User: A patch on a ferredoxin, one of the small iron-sulfur proteins that carry electrons, sets an awkward chemical problem. Small greasy side chains lie beside a glutamate, a lysine, a glutamine and an asparagine, so a binder must bury oil and satisfy polar groups at once. Take a nanobody aimed at that patch, with both chains numbered sequentially as shown.
Target, ferredoxin: MTKLKIVHDRPTCIGCGVCAAINPEHWKMSDEDGKSDVVGADKVGTDEVLEIEELDKDMECAQACPVNCIHLYKDDEKLI
Starting nanobody: EVQLVESGGGLVQAGGSLRLSCVASGITIRGRTMAWYRQPPGNERDWVATITRSGTYYADSVKGRFTVSRDNAKNTLYLQMNSLEPEDTATYYCWDHEDQIWGQGTLVTVSS

Predicted starting complex, target first:
């Protein structure tokens, strides 16, 4: 089966809020440091990783990130 | 060469309106993810609004007052700013995802 996942380079995140505005299902702003969190993600090193069913809004989030801290993979192939 | 050039900034009284323009050259803006950011004096650059192929999105502080749009025929991104407040005072920047490029900025000063 095709595996889609978000990999969020959280240390690079600047907390702009755009990803939470685009897709609040997967993204919320942290009260602790103001960066974005991937809702329901596993922590892998310093990254947040979440398996997802569709690319749709998360592709828009990745494209909207001004520091390119949001990455998407399909079967381990980096899409963005 | 890709360039983004902002214009339309100036001095405006609280409650007033301005429309900013970002003219793109070297690219076609149709369907691109593009955004407006602003940098208040002495502060970090903050997200204002984003336009994607599918929609428009706004920071909570400007929602309902600002509108991002584009005119594909003029290759221009706009930011309509209504009900301006002194806290909106900043240099406003246009940003393009695909080329990772920023404009030079246009200064907006909102006086009370």
């Amino acid at each position: 089966m095709t595996k889609l996942k978000i990999v969020h380079d959280r240390p690079t995140c600047i907390g702009c809020g755009v990803c939470a505005a685009i897709n609040p299902e997967h993204w919320k702003m942290s009260d602790e440091d103001g960066k974005s969190d991937v809702v329901g993600a596993d922590k892998v090193g310093t990254d947040e990783v979440l398996e997802i069913e569709e690319l749709d809004k998360d592709m828009e989030c990745a494209q909207a990130c001004p520091v390119n801290c949001i990455h998407l993979y399909k079967d381990d192939e980096k899409l963005i | 060469e890709v360039q983004l050039v902002e214009s339309g900034g100036g001095l405006v009284q609280a409650g007033g309106s301005l429309r900013l323009s970002c003219v793109a050259s070297g690219i076609t803006i149709r369907g691109r993810t593009m955004a407006w950011y602003r940098q208040p004096p002495g502060n970090e650059r903050d997200w204002v609004a984003t336009i994607t192929r599918s929609g428009t999105y706004y920071a909570d502080s400007v929602k309902g007052r600002f509108t991002v749009s584009r005119d594909n025929a003029k290759n221009t991104l706009y930011l309509q700013m209504n009900s301006l407040e002194p806290e909106d005072t900043a240099t406003y920047y246009c940003w393009d995802h695909e080329d990772q490029i920023w404009g030079q900025g246009t200064l907006v000063t909102v006086s009370s």
What holds it there?

Model: First, a caution: the structures and every verdict on binding here come from computation, not from experiment. In the starting model, the nanobody's Trp47 rests on the target's Cys16, Gly17, Val18 and Ala21, while its Tyr57 covers Ala21 and Ile22 and hydrogen-bonds to Glu60. Thr52 and Ser54 also bond to Glu60. Thr33 and His97 engage Gln63, Trp95 covers Ala64 and Pro66, Tyr37 adds to the Pro66 contact, and Gln100 bonds to Asn68. This is the first template.

User: Consider four substitutions together: Ser54 to Val, Tyr58 to Arg, Trp95 to Asn and His97 to Leu. Ser54 bonds to Glu60, Tyr58 only grazes Ala21, Trp95 covers Ala64 and Pro66, and His97 touches Gln63 and bonds to its backbone. What happens?

Model: The variant is a poorer predicted binder, so the template stays. The model settles on no reliable placement, leaving no new contacts to read. One plausible cost is Asn95, which is small and polar where a broad aromatic ring had covered Ala64 and Pro66.

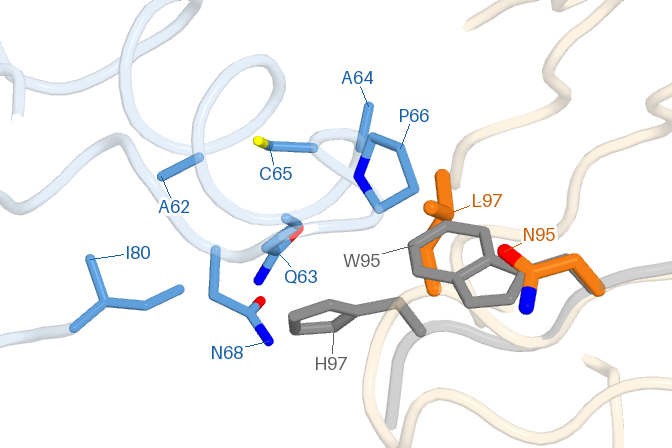
His97 to Leu and Trp95 to Asn, laid onto the starting pose, with old side chains gray, new ones orange and target residues, including Gln63, Ala64 and Pro66, blue. In every panel, a dashed line is a polar contact in that particular model; only those that persist from model to model count as bonds in the text.

User: Now Thr50 to Val with His97 to Ser. Thr50 merely brushes Val18 and Ala64; His97 is as before.

Model: The modelled interaction gets much stronger, and both substitutions enter the template. Val50 now packs against Val18 and Ile22, a likely match of greasy surfaces. Ser97's side chain keeps the bond to Gln63's backbone, and Ser54 adds a bond from its own backbone to Glu60. Trp47 lets go of Cys16, and Tyr57 swaps its bond to Glu60 for one to the target's Lys57. The pair doesn't show which substitution matters more.

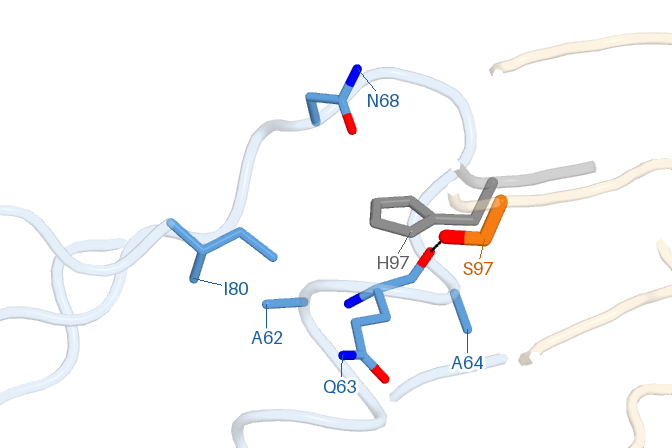
His97 to Ser, beside the target's Gln63, Ala64 and Asn68.

User: From that template, try Tyr57 to Asp and Gln100 to Met. Tyr57 covers Ala21 and Ile22 and bonds to Lys57; Gln100 bonds to Asn68.

Model: A large predicted loss; neither is kept. The variant has no dependable pose. Asp57 gives up the aromatic surface that lay over Ala21 and Ile22, which may be the main cost, but Met100 can't be cleared on this evidence.

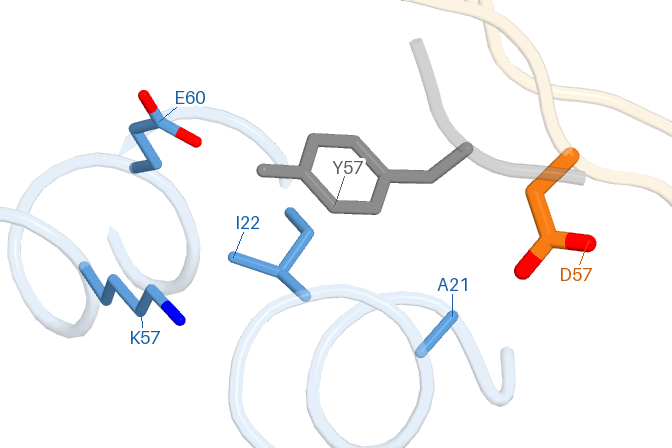
Tyr57 to Asp, near the target's Ala21, Ile22, Lys57 and Glu60.

User: What about Arg53 to Pro and Ser54 to Gly? Arg53 only skims Glu60, while Ser54 bonds to it through both backbone and side chain.

Model: This variant is a poorer predicted binder, and the template holds. Pro53 still skims Glu60, and Gly54 keeps the backbone bond. Tyr57 gains a bond to Glu60, but Val50 loses Ile22. Glycine has no side chain to replace serine's second bond, which probably contributes to the loss.

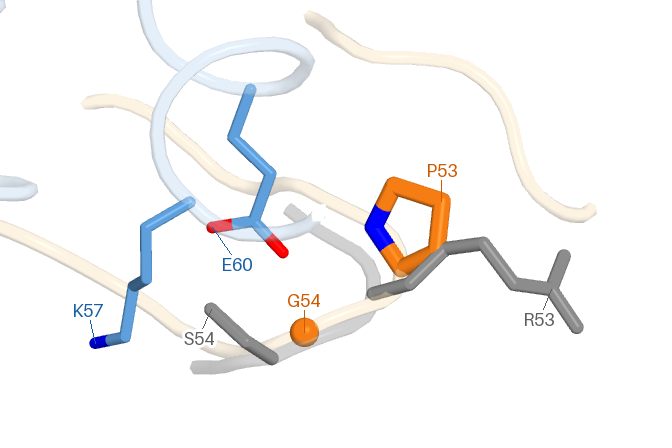
Ser54 to Gly and Arg53 to Pro, facing the target's Lys57 and Glu60.

User: Next, Val50 to Asn, Arg53 to Thr, Ser54 to Tyr and Trp95 to Phe. The old residues pack on Val18 and Ile22, skim Glu60, bond to Glu60, and cover Ala64 and Pro66, in that order.

Model: The modelled interaction gets far weaker, so all four are dropped. No trustworthy contacts emerge. Asn50 would set a polar group against greasy Val18 and Ile22, a reasonable suspect among four.

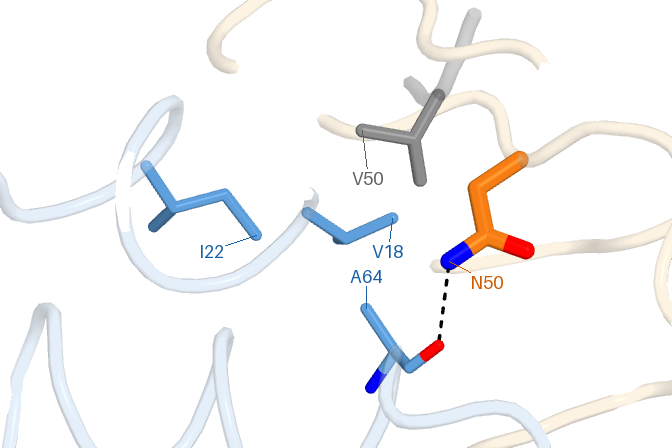
Val50 to Asn, beside the target's Val18, Ile22 and Ala64.

User: Does a greasier residue work at 52? Take Thr52 to Met with Arg53 to Asn. Thr52 both packs against Glu60 and bonds to it; Arg53 skims the same residue.

Model: It is a much poorer predicted binder, and the template is unchanged. Met52 reaches Ile22 and still packs on Glu60, but has no hydroxyl to renew the hydrogen bond, a likely cost. Asn53 finds no lasting contact. Elsewhere, Trp47 regains Cys16, while Thr33 loses its hold on Gln63 and Ala64.

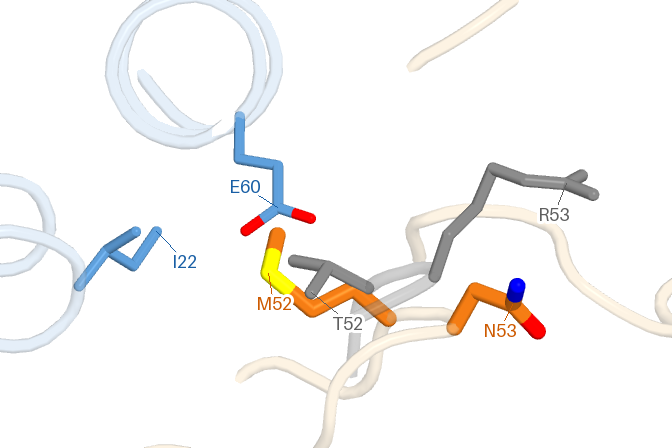
Thr52 to Met and Arg53 to Asn, near the target's Ile22 and Glu60.

User: And Val50 to His with Arg53 to Val? Val50 packs on Val18 and Ile22, and Arg53 skims Glu60.

Model: A predicted loss, though not among the largest; the template stays. His50 packs on Val18 and Ala64, and its side chain bonds to Ala64's backbone. Val53 still skims Glu60, and Trp47 regains Cys16. Against that, Thr33 loses its bond to Gln63 and its packing there, and Thr52 no longer packs on Glu60. The bulkier histidine may unsettle its neighbors.

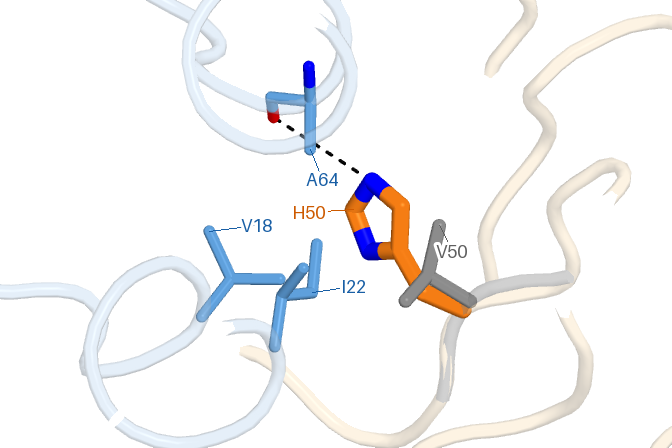
Val50 to His, beside the target's Val18, Ile22 and Ala64.

User: Try Val50 to Pro, Ser54 to Asp, Tyr57 to Asp and Ser97 to Leu. That alters the packing on Val18 and Ile22, the bonds to Glu60, the tyrosine over Ala21 and Ile22 that bonds to Lys57, and the serine bonded to Gln63's backbone.

Model: The variant is a far poorer predicted binder, and nothing carries forward. The model offers no stable arrangement. Two new aspartates near Glu60 put like charges together, which probably hurts, though the other changes could matter as much.

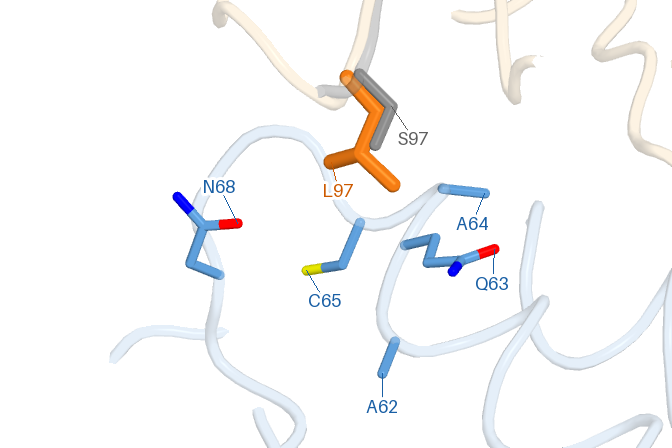
Ser97 to Leu, laid onto the earlier pose near the target's Gln63, Ala64, Cys65 and Asn68.

User: A gentler pair: Arg53 to Lys, which keeps the positive charge skimming Glu60, and Ser97 to His, replacing the serine bonded to Gln63's backbone.

Model: Even so, the predicted loss is large, and the template survives. Lys53 skims Glu60 as arginine did. His97 bonds to Gln63's backbone and packs on Gln63 too, while Trp102 picks up Pro66. The contacts look at least as rich, so they don't explain the result.

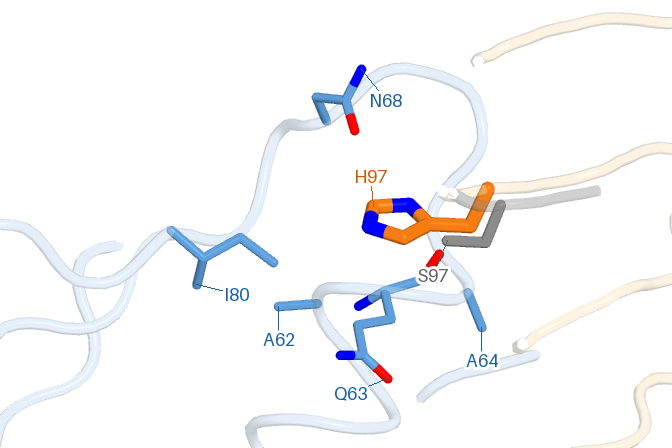
Ser97 to His, beside the target's Gln63, Ala64 and Asn68.

User: Consider Ser54 to Thr and Ser97 to Arg. Ser54 holds Glu60 by backbone and side chain; Ser97 bonds to Gln63's backbone.

Model: The modelled interaction becomes much weaker, so both serines remain. There is no dependable pose to inspect. Arginine is far larger than serine and may not fit at 97, but the threonine shares the blame.

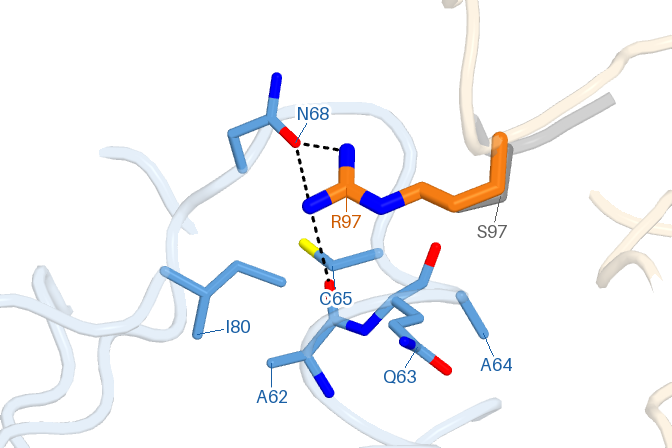
Ser97 to Arg, near the target's Gln63, Ala64, Cys65 and Asn68.

User: Now Thr33 to Phe, Arg53 to Glu, Tyr57 to Arg and Trp95 to Leu. Thr33 bonds to Gln63 and packs on it and Ala64; Arg53 skims Glu60; Tyr57 covers Ala21 and Ile22 and bonds to Lys57; Trp95 covers Ala64 and Pro66.

Model: Another large predicted loss, with no change to the template. The new side chains have no reliable positions. Glu53 would bring negative charge toward Glu60, which may add repulsion; the four effects can't be separated.

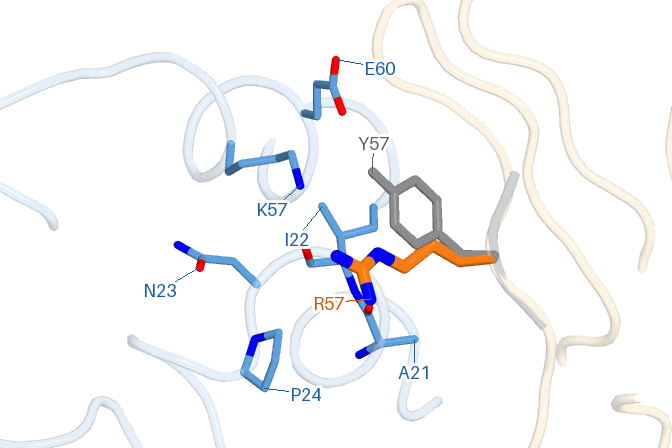
Tyr57 to Arg, laid onto the earlier pose near the target's Ala21, Ile22, Lys57 and Glu60.

User: Suppose the set is Thr52 to Ser, Ser54 to Asn, Tyr58 to Trp and Trp95 to Ile. Thr52 and Ser54 both bond to Glu60, Tyr58 grazes Ala21, and Trp95 covers Ala64 and Pro66.

Model: That is a much poorer predicted binder, and the template stands. Its contacts can't be read with any trust. Ile95 is greasy, but smaller than tryptophan and not aromatic, so it may cover Ala64 and Pro66 less well.

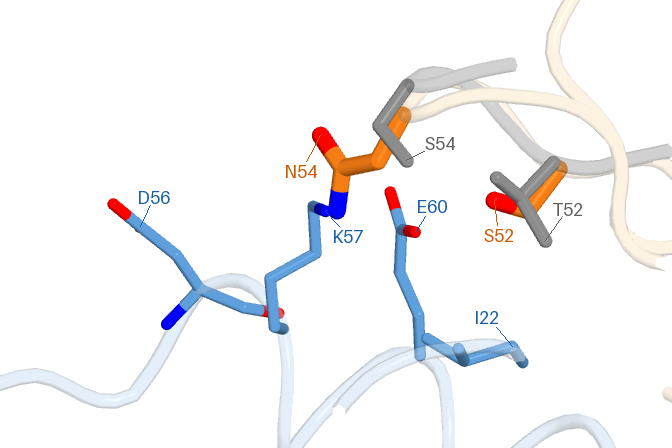
Ser54 to Asn and Thr52 to Ser, laid onto the earlier pose near the target's Ile22, Lys57 and Glu60.

User: Opposite charges attract, so what of Ser54 to Arg, facing Glu60, alongside Gln100 to Asn? Ser54 bonds to Glu60, and Gln100 to Asn68.

Model: The modelled interaction gets far weaker, and neither substitution is adopted. With no settled pose, the contacts can't say why. Arginine's charge evidently doesn't rescue this pair; its bulk in serine's place may be a problem.

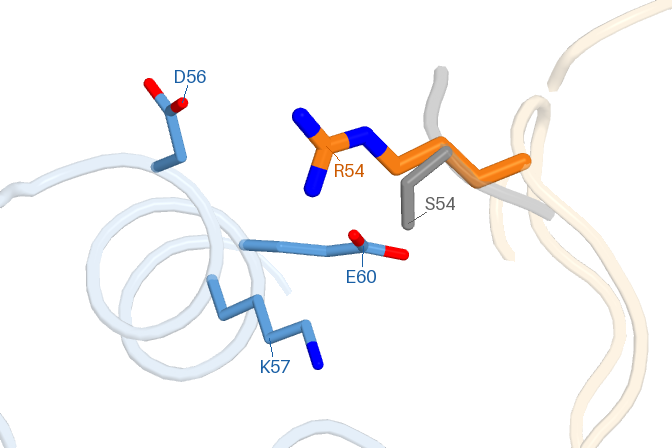
Ser54 to Arg, facing the target's Asp56, Lys57 and Glu60.

User: Take Thr33 to Lys, Val50 to Phe, Tyr58 to Phe and Ser97 to Asn. Thr33 touches Gln63 and Ala64, Val50 packs on Val18 and Ile22, Tyr58 grazes Ala21, and Ser97 bonds to Gln63's backbone.

Model: The prediction drops sharply, leaving the template as it was. No consistent placement appears. Lys33 would bring a charge up to greasy Ala64, one possible cost among several.

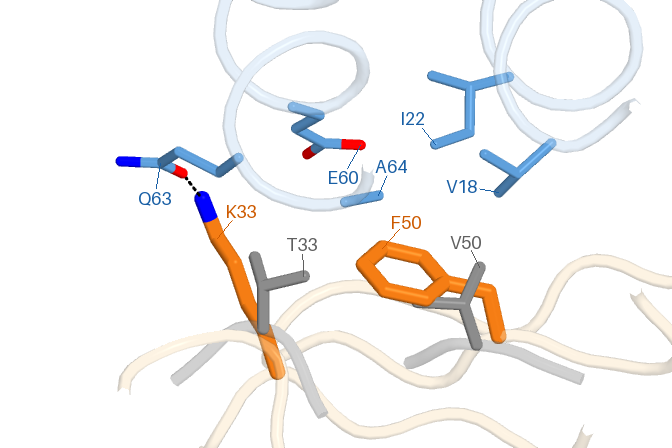
Val50 to Phe and Thr33 to Lys, near the target's Val18, Ile22, Gln63 and Ala64.

User: And Ser97 to Pro with Gln100 to Tyr? These replace the bonds to Gln63's backbone and to Asn68.

Model: A large predicted loss; both old residues stay. The model gives no firm pose. Proline lacks the hydroxyl that lets Ser97 bond to Gln63, which may matter, though Tyr100 is an equally open question.

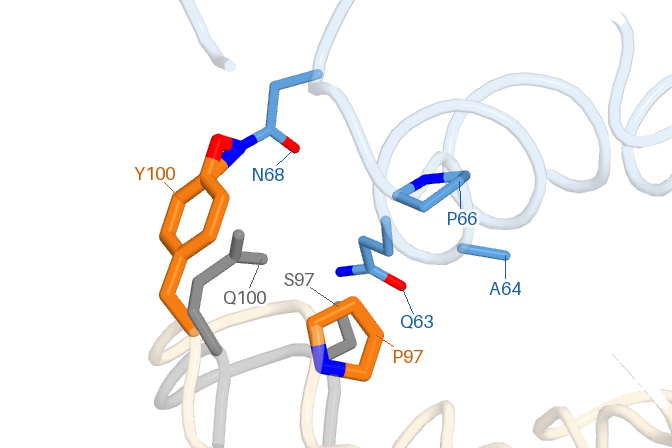
Gln100 to Tyr and Ser97 to Pro, near the target's Gln63, Ala64, Pro66 and Asn68.

User: Next come Thr52 to Tyr, Tyr57 to Leu, Trp95 to His and Ser97 to Gln. Thr52 holds Glu60, Tyr57 covers Ala21 and Ile22 and bonds to Lys57, Trp95 covers Ala64 and Pro66, and Ser97 bonds to Gln63's backbone.

Model: This is a far poorer predicted binder, so the template persists. No new contact is dependable. Leu57 stays greasy but has no hydroxyl for Lys57, a likely part of the loss.

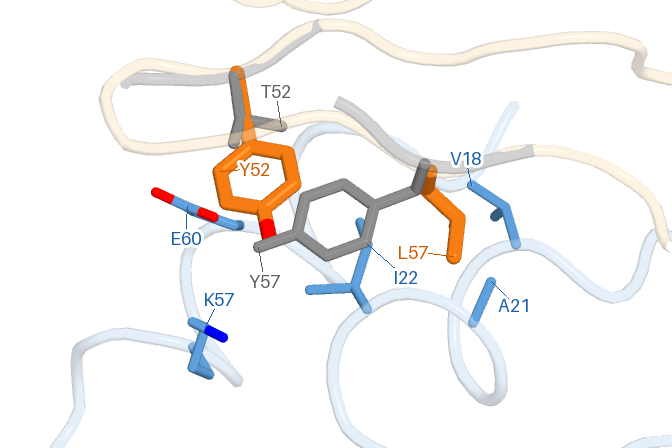
Tyr57 to Leu and Thr52 to Tyr, laid onto the earlier pose near the target's Ala21, Ile22, Lys57 and Glu60.

User: Now Thr33 to Val, Val50 back to Thr, Asp99 to Glu and Gln100 to Met. Thr33 bonds to Gln63 and packs on it and Ala64; Val50 packs on Val18 and Ile22; Asp99 has no steady contact; Gln100 bonds to Asn68.

Model: The variant is a better predicted binder, and all four substitutions join the template. Val33 keeps the packing on Gln63 and Ala64 without the hydrogen bond. Met100 packs on Asn68 instead of bonding to it. Thr50 only brushes Val18 and Ala64, Glu99 still touches nothing steadily, and Ser97 loses its bond to Gln63. Greasy Val33 beside Ala64 is a plausible source of the gain, but the set doesn't isolate it.

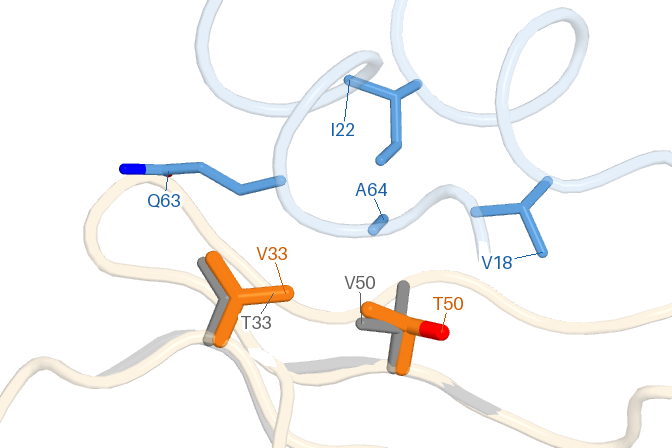
Thr33 to Val and Val50 to Thr, near the target's Val18, Ile22, Gln63 and Ala64.

User: From this newer template, try Val33 to Asp, Ser54 to Thr, Tyr57 to Val and Ser97 to Gly. Val33 packs on Gln63 and Ala64, Ser54 bonds to Glu60, Tyr57 covers Ala21 and Ile22 and bonds to Lys57, and Ser97 now just grazes Gln63.

Model: The modelled interaction weakens greatly, and the template keeps its residues. Again there is no pose to rely on. Asp33 would put a charge against Ala64, which may be costly, as may losing Tyr57's ring.

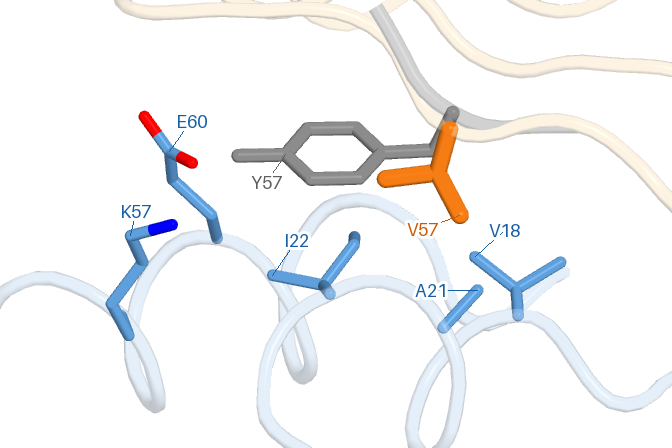
Tyr57 to Val, laid onto the earlier pose near the target's Ala21, Ile22, Lys57 and Glu60.

User: Finally, reverse two of them: Val33 to Thr and Met100 to Gln. Val33 packs on Gln63 and Ala64, and Met100 on Asn68.

Model: A large predicted loss, so Val33 and Met100 remain. Thr33 keeps the same packing, Gln100 recovers its bond to Asn68, and Trp47 regains Cys16. Ser54, however, loses its backbone bond to Glu60. That may contribute, but the contacts give no full explanation. As a pair, Val33 and Met100 look valuable; their separate shares are unknown.

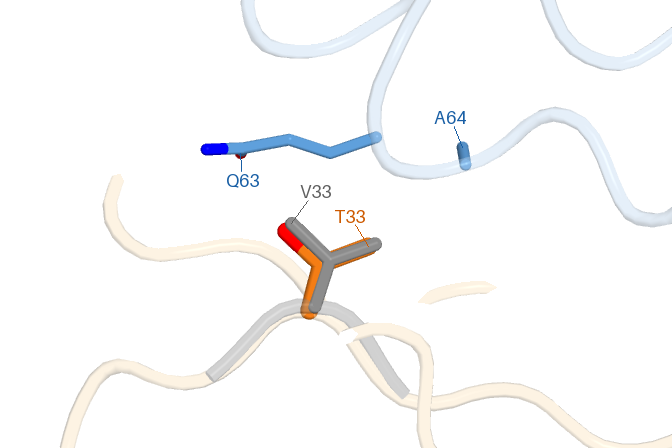
Val33 to Thr, beside the target's Gln63 and Ala64.

User: Which design leads, then, and what does this target want?

Model: The leader is the template with Val33 and Met100. It is a far better predicted binder than the start, from which it differs by Thr33 to Val, His97 to Ser, Asp99 to Glu and Gln100 to Met. Its interface is modelled with only moderate confidence.
Best predicted nanobody: EVQLVESGGGLVQAGGSLRLSCVASGITIRGRVMAWYRQPPGNERDWVATITRSGTYYADSVKGRFTVSRDNAKNTLYLQMNSLEPEDTATYYCWDSEEMIWGQGTLVTVSS

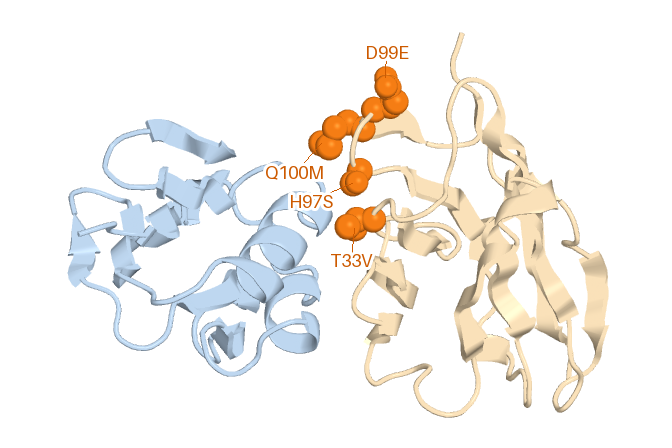
The whole final complex, with the target pale blue, the nanobody pale orange and the side chains that differ from the start as orange spheres.

The predictions favor greasy, mostly aromatic cover over the oily ground: Trp47 on Gly17, Val18 and Ala21, Tyr57 on Ala21 and Ile22, and Trp95 with Tyr37 at Pro66. Every replacement tried at 57 or 95 loses, though always in company. At 57, the hydroxyl that reaches Lys57 may matter as well as the ring.

Glu60 favors small hydroxyl side chains, Thr52 and Ser54. No replacement at either position does well, including arginine at 54, so opposite charge alone is a poor guide. Arg53 is also best left alone, though its light contact doesn't say why.

At 33 and 100, the predictions favor Val and Met together, packing on Gln63, Ala64 and Asn68. Met100 also appears in a losing variant, beside Tyr57 to Asp, so its value may depend on its partners. At 97, small Ser is favored over everything tried, even though its hydrogen bond is absent from the final model. Position 50 accepts Val or Thr in the leading designs, while Asn, His, Pro and Phe all appear in losing sets.

What to avoid, then, is acid near Glu60, charge beside Ala64, and trading away Tyr57 or Trp95. Nor should hydrogen bonds be counted as an end in themselves: the last reversal restores one and still loses. Most of these substitutions were tested in groups, so each lesson is a lead to test singly, not a rule.